Reading a nanobody interface with translationally-controlled tumor protein

A tryptophan sits in a loop of the target, at a site it shares with a phenylalanine, a histidine and many acidic side chains. The target is the translationally-controlled tumor protein homolog from Penicillium, and the binder is a nanobody of 125 residues. All structures and effects on binding described here are computed estimates, and none has been tested by experiment.

Target sequence: MIIYTDIISGDEILSDAYDIKESKDCPILWETDCRKYSKKVGEDFELAGANPSAEDAADDDNGEAEMVMVHDIEDQFRLHWLKTEEGMKPSKDAFKAHLKSYIKKVNKALAEKGDEAAVKEFQKHAAAAMKKIIAEYDDYDVLMGQSMTGDAMHVLINFREDGVTPFAIVWKHGLNSMKV

Starting nanobody: DVQLVESGGGLVQPGGSLRLSCAASGRTSDIKAVGWFRQAPGKEREFVVAISSRKIFRDAVSLEGRFTISRDNAKNTVYLQINSLRPEDTAVYYCASAKYLALRGIQLPSHYDYWGQGTLVTVSS

Modelled complex:
């Protein structure tokens, strides 16, 4: 089993349990289909030191628990959704600035590893990948890794043309692989 | 504020078709998505289909291909075409609009800010 980790933060992002494919027009962007499902608010909140607020359960009318929709990749890798309704999703301009900085950090990390083939591939396609992402930005939900490292990868979620299948977009060269 | 008015409901025979309309007025520039929901007697409100400027969002029910959403921007109107109607399609159909597009919640009623009054569709058995 291979776990893919963020080269900047070390956060786990996804695994080879997902069917990872290159984006059709951008070989440095990886895509994988996801699954959405309902999850009870506070489910899996069993970590040591956690103290769930009683206020989270105060409005329990007729025994119905509050349910949220999550993506499987989000739940499995503890990714954080930047809630659009609460203004946590960056503006298009702020995200563009982030991507420019991110691309520089990825280039630096690849060069420090001495992976000349990866540096060349990344540099060859980075401008086109950025242009695609910025053009489609309004379509995305934006997720961050578990550590919430602001200059690390933002994982993007879109829907396939069938209207039911969400998929994640990640930067191939922003990931390290770890055998487990 | 946004006002939404549904129309086009009625009594139909099984196998028939209806086209529902959702006419929007007010601050229509605030609309990022329009969704259709339905509520049968004694059941929870159910997501059917939604449309944004660039994408259509479906549920397993609408994925059957019997439900088609479309938009007429000149009339600020979104349509729901329902074909091959079945008795289980009997419900009050609501349209709703959202000020923000968030894919995680597009299927949830809580995502939508403004709601129409609903239009009743009855499919006789």

Positions are numbered sequentially along each chain, with no antibody numbering scheme. The nanobody initially engages the site through its CDR2 and CDR3 loops. In CDR2, R54 forms a salt bridge with target D139, while K55, F57 and R58 meet the stretch from target F159 to G163. In CDR3, Y100 lies against target T84 and E85, and residues 102 to 104 reach target W81, D141 and their neighbors. Mutations are always in the nanobody, and each candidate is compared with the parent sequence, meaning the best design so far.

Would R58→S tighten or loosen the grip on the target? The prediction is a much looser grip. In the parent, this CDR2 arginine hydrogen-bonds to the backbone of target D162, and its own backbone pairs with that of target G163. With serine, the model finds no reliable placement for the nanobody. Serine could in principle keep the backbone pairing, so the likely loss is arginine's long reach toward an acidic loop.

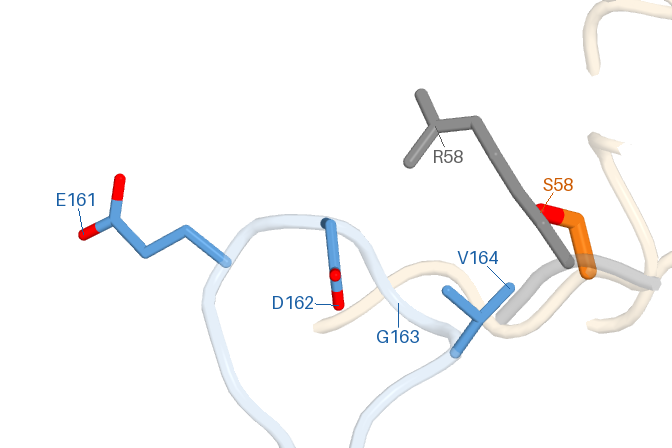
R58→S beside target D162 and G163, with the old side chain in gray, the new one in orange and target residues in blue. Throughout, dashed lines are the polar contacts of just the one model drawn; the text goes by what most predictions agree on, which may be fewer bonds.

Is K55→M/I56→N/L103→Y/L108→F good or bad news for binding? Bad news, as predicted binding falls sharply. In the parent, K55 rests on target D139 and hydrogen-bonds to the backbone of target F159, while I56 only grazes target G163. L103 lies against target D141, N158 and F159, and L108 against target M69. The candidate has no dependable binding geometry. Losing lysine's charge or crowding the site with aromatic rings could each be responsible, but these mutations cannot be judged separately.

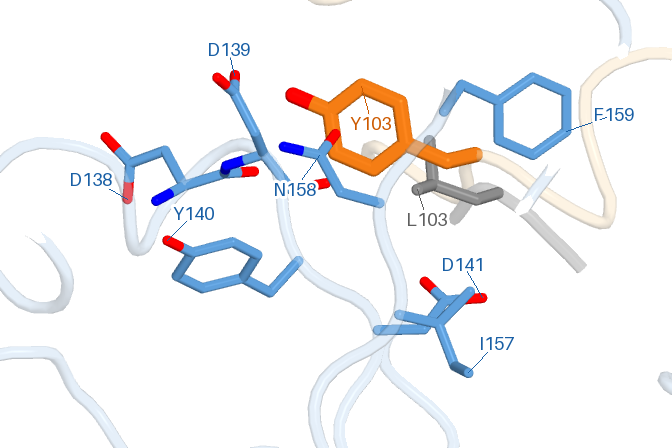
L103→Y laid onto the parent's pose, near target D141, N158 and F159.

Tighter or looser binding after F57→S? Far looser, by the model's estimate. The CDR2 phenylalanine packs against target F159, a pairing that lets nonpolar rings shield each other from water. A small, polar serine offers little such surface, which plausibly explains why no convincing complex emerges.

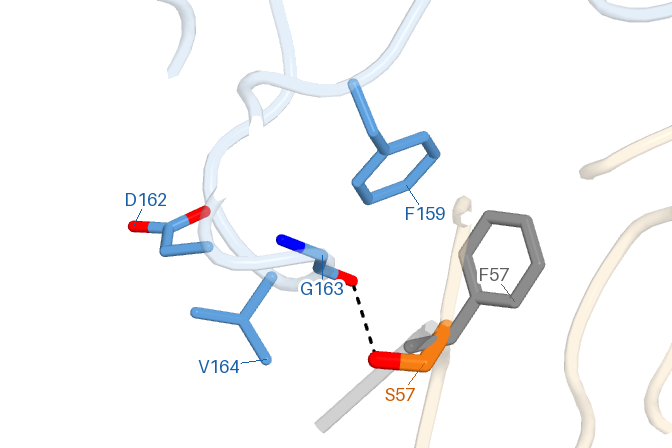
F57→S near target F159, G163 and V164.

What does S53→K/A102→S/L103→S/G105→L do to the strength of the complex? It is predicted to strengthen it. Position 53 makes no steady contact before or after. In CDR3, A102 touched target W81, whereas S102 hydrogen-bonds to target D141. S103 keeps the backbone hydrogen bonds to target K36 and D141 and the contact with target F159. It gives up leucine's packing on target D141 and N158 but adds hydrogen bonds to target H71 and D141. L105 now covers target W81, where glycine had no lasting contact.

Elsewhere, nanobody L101 gains contact with target D139 and nanobody I106 with target F159, while nanobody R104 stops packing on target H71 and E74. Small hydroxyl groups seem to suit the polar patch, and leucine the tryptophan ring, though no single mutation can take the credit. This candidate becomes the parent sequence.

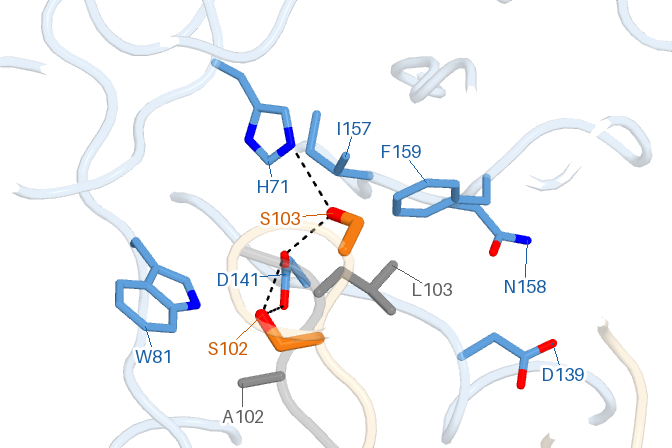
L103→S and A102→S among target H71, W81, D141 and F159.

Is F57→D worth making? Probably not, since a large fall in binding is predicted. The ring that lay on target F159 gives way to a short, negatively charged side chain, and the model cannot settle on a complex. As with serine, lost nonpolar packing is the simplest explanation, and the nearby acidic target loop may add repulsion.

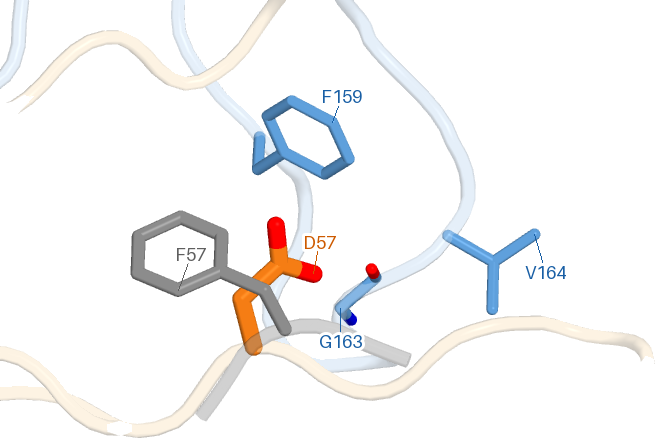
F57→D laid onto the parent's pose, beside target F159, G163 and V164.

Would F57→H/S102→G/S103→T/L105→R firm up or relax the hold on the target? The computed hold is much weaker. H57 still packs on target F159 and adds a hydrogen bond to the backbone of target G163. T103 keeps serine's hydrogen bonds and packs more widely, reaching target I157 and N158. However, G102 loses the hydrogen bond to target D141, and R105 leaves target W81 and only brushes target D59.

The whole nanobody also shifts. Its K32 and K55 gain salt bridges to target D138 and D139, respectively, but its R58 loses the backbone pairing with target G163, its Y100 leaves target T84, and its R104 loses a backbone hydrogen bond to target D141. The new contacts apparently do not repay those lost, although the blame cannot be assigned to one mutation.

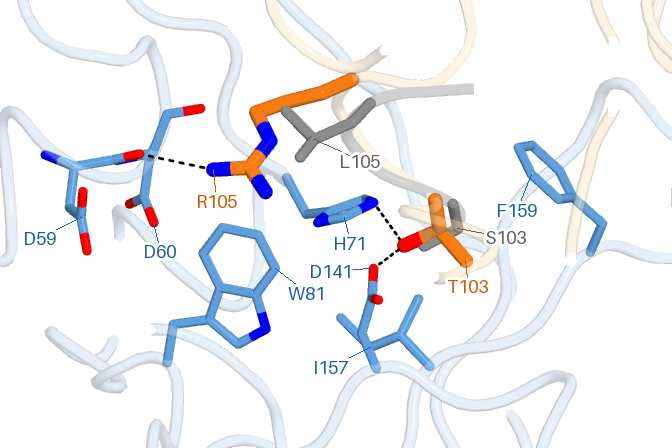
S103→T and L105→R, with target D59, H71, W81, D141 and F159.

What news does F57→N bring for binding? Bad news, with a steep predicted decline. Asparagine replaces the ring on target F159 with a neutral amide, and no trustworthy arrangement is found. This suggests that aspartate's charge was not the whole problem, since serine, aspartate and asparagine all lack a broad nonpolar face.

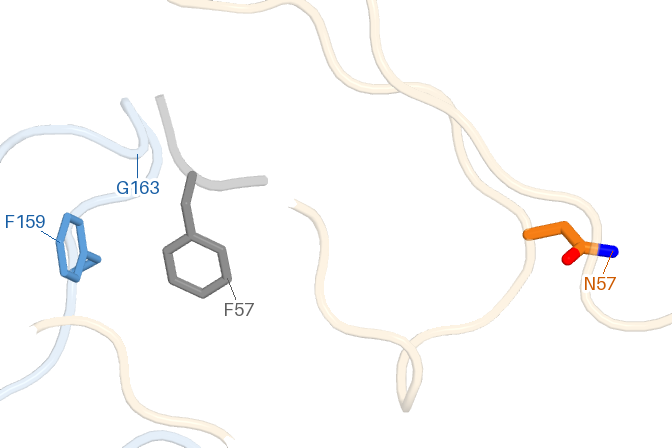
F57→N laid onto the parent's pose, next to target F159 and G163.

Is binding tighter or looser with R104→Y? Tighter, in the prediction. This CDR3 arginine made a salt bridge with target E74, packed on target M69 and W81, and had hydrogen bonds involving the backbone with target M69 and D141. Tyrosine gives up the salt bridge and those bonds, but packs against target M69, H71, E74, W81, D141 and L143, and hydrogen-bonds to H71 and E74. Nanobody K32, in CDR1, also gains a salt bridge with target D138.

The ring probably fills this partly nonpolar pocket better than a flexible chain, while its hydroxyl still serves the polar groups. R104→Y joins the parent sequence.

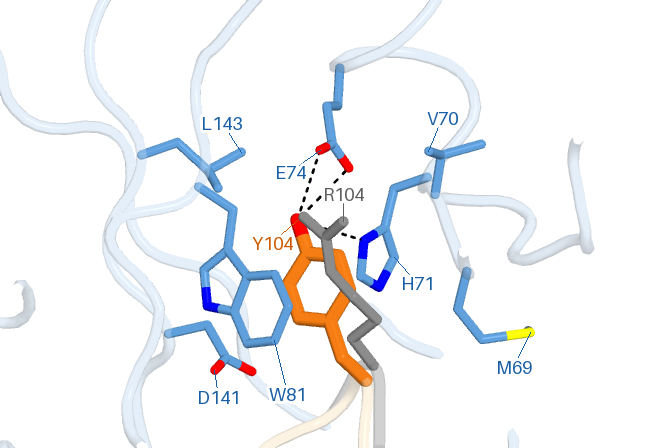
R104→Y surrounded by target M69, H71, E74, W81, D141 and L143.

How does F57→V affect the strength of the complex? It greatly weakens the modeled complex, which no longer has a well-defined arrangement. Valine is nonpolar, like the phenylalanine that rested on target F159, but it is short and branched. Being hydrophobic thus seems insufficient here, and reach or a flat ring probably matters too.

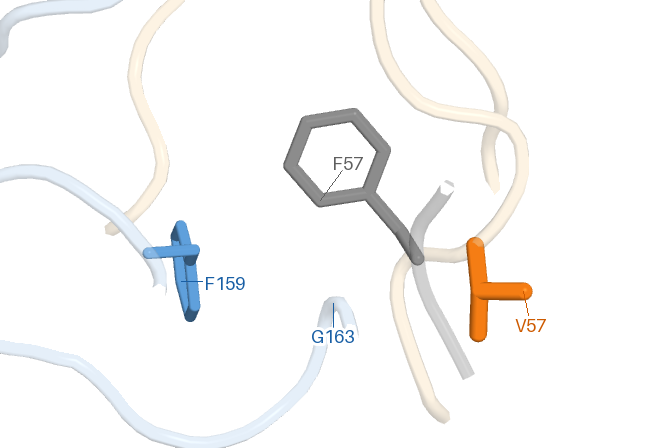
F57→V alongside target F159 and G163.

Would Y104→K be a worthwhile change? Probably not, as binding is expected to drop heavily. Lysine restores the salt bridge with target E74 and the backbone hydrogen bond to target D141, and still touches target M69, H71 and W81. It loses tyrosine's packing on target E74, D141 and L143 and its hydrogen bond to target H71. With both arginine and lysine trailing tyrosine, filling this pocket appears more valuable than pairing with its charge.

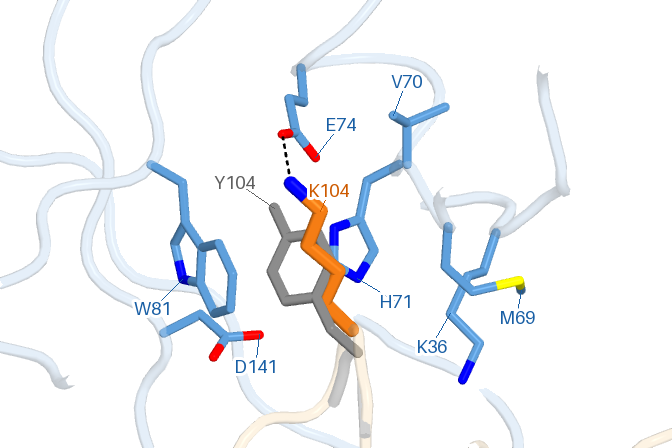
Y104→K among target M69, H71, E74, W81 and D141.

Does Y100→R tighten or loosen the grip? It loosens the predicted grip, though less severely than Y104→K. The CDR3 tyrosine packs on target T84. Arginine keeps that contact and adds a hydrogen bond to the same residue's backbone, so the contacts alone do not explain the decline.

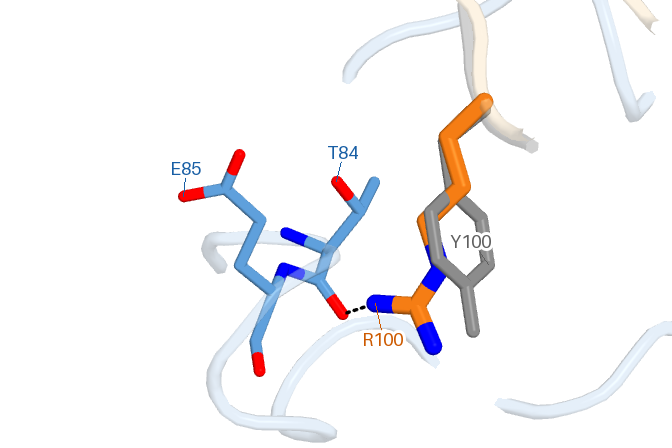
Y100→R beside target T84 and E85.

Is S102→F welcome or unwelcome news for binding? Unwelcome, because the model predicts a major loss. Serine hydrogen-bonds to target D141, which phenylalanine's side chain cannot do, and the candidate yields no credible complex. Alanine was accommodated here in the starting design, so excess bulk may matter as well as the missing hydroxyl.

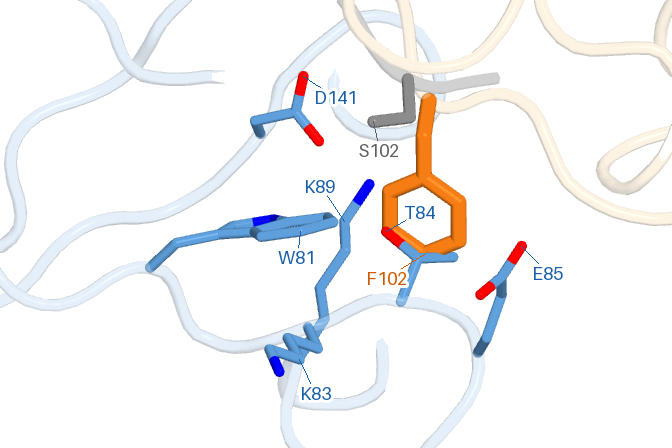
S102→F laid onto the parent's pose, near target W81, T84 and D141.

Tighter or looser with S102→L? Much looser, according to the prediction. Leucine also removes the hydroxyl that bonds to target D141, and again the nanobody cannot be placed with confidence. Ring and branched chain fare alike, suggesting that this spot has little room for a large nonpolar group.

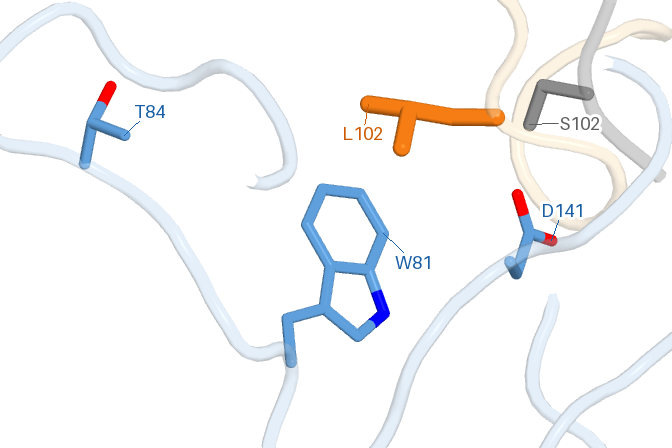
S102→L near target W81, T84 and D141.

What does F57→V/Y100→Q/S103→F/L105→F do to the complex? It is predicted to weaken it greatly, leaving no reliable bound structure. In the parent, F57 packs on target F159, Y100 on target T84, and L105 on target W81 and E85, while S103 hydrogen-bonds to target H71. F57→V alone already had a similar effect, so this candidate says little about the other mutations.

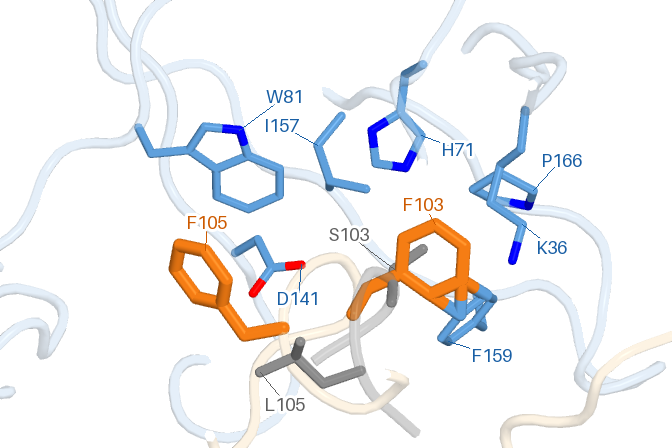
S103→F and L105→F, with target H71, W81, D141 and F159.

Is R54→G/F57→W/Y100→W/L105→I worth adopting? Probably not, given a large predicted fall in binding. W57 keeps the contact with target F159, and W100 touches target E85 as well as T84. But G54 loses arginine's salt bridge with target D139 and its packing on target E136, and I105 loses leucine's contact with target W81 and E85. Nanobody L101 also leaves target D139, and nanobody S103 loses its hydrogen bond to target H71. These losses are plausible causes, though the mutations are not isolated and neither tryptophan can be judged alone.

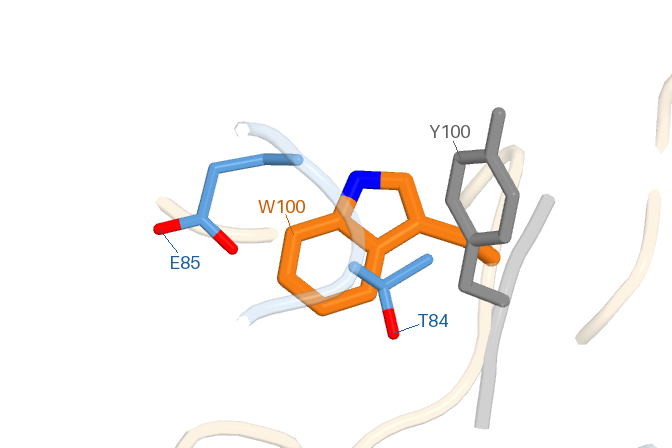
Y100→W against target T84 and E85.

The best design overall carries S53→K/A102→S/L103→S/R104→Y/G105→L. Its modeled interface is confident, and it is predicted to bind far better than the starting nanobody.

Final nanobody: DVQLVESGGGLVQPGGSLRLSCAASGRTSDIKAVGWFRQAPGKEREFVVAISKRKIFRDAVSLEGRFTISRDNAKNTVYLQINSLRPEDTAVYYCASAKYLSSYLIQLPSHYDYWGQGTLVTVSS

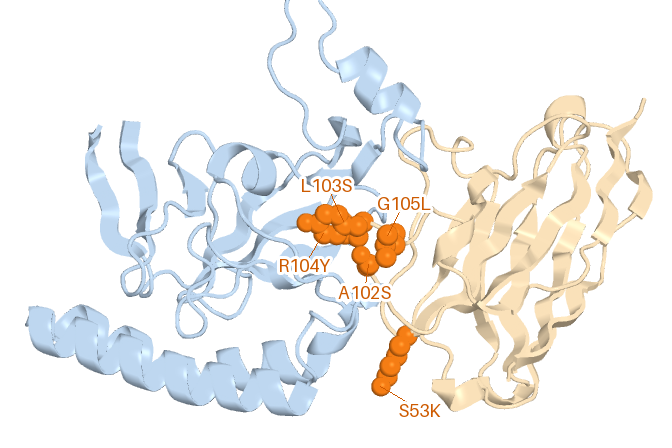
The whole final complex, with the target in pale blue, the nanobody in pale orange and side chains that differ from the start as orange spheres.

The predictions favor a nanobody with an aromatic ring at each of two spots: phenylalanine at 57 against target F159, and tyrosine at 104 in the pocket lined by target M69, H71, E74, W81 and L143. They also favor arginine at 58 for the target loop at D162 and G163, tyrosine over arginine at 100, and a small side chain at 102, where serine bonds to target D141. Serine at 103 by target H71, leucine at 105 on target W81, and positive charges at 32 and 54 facing target D138 and D139 belong to the best model, but none is tested alone.

The changes to avoid, on these predictions, are a small or polar non-aromatic side chain at 57, serine at 58, bulky nonpolar groups at 102, and a positive charge in place of the ring at 104. Although the site is acidic, an added salt bridge does not appear to make up for lost fit.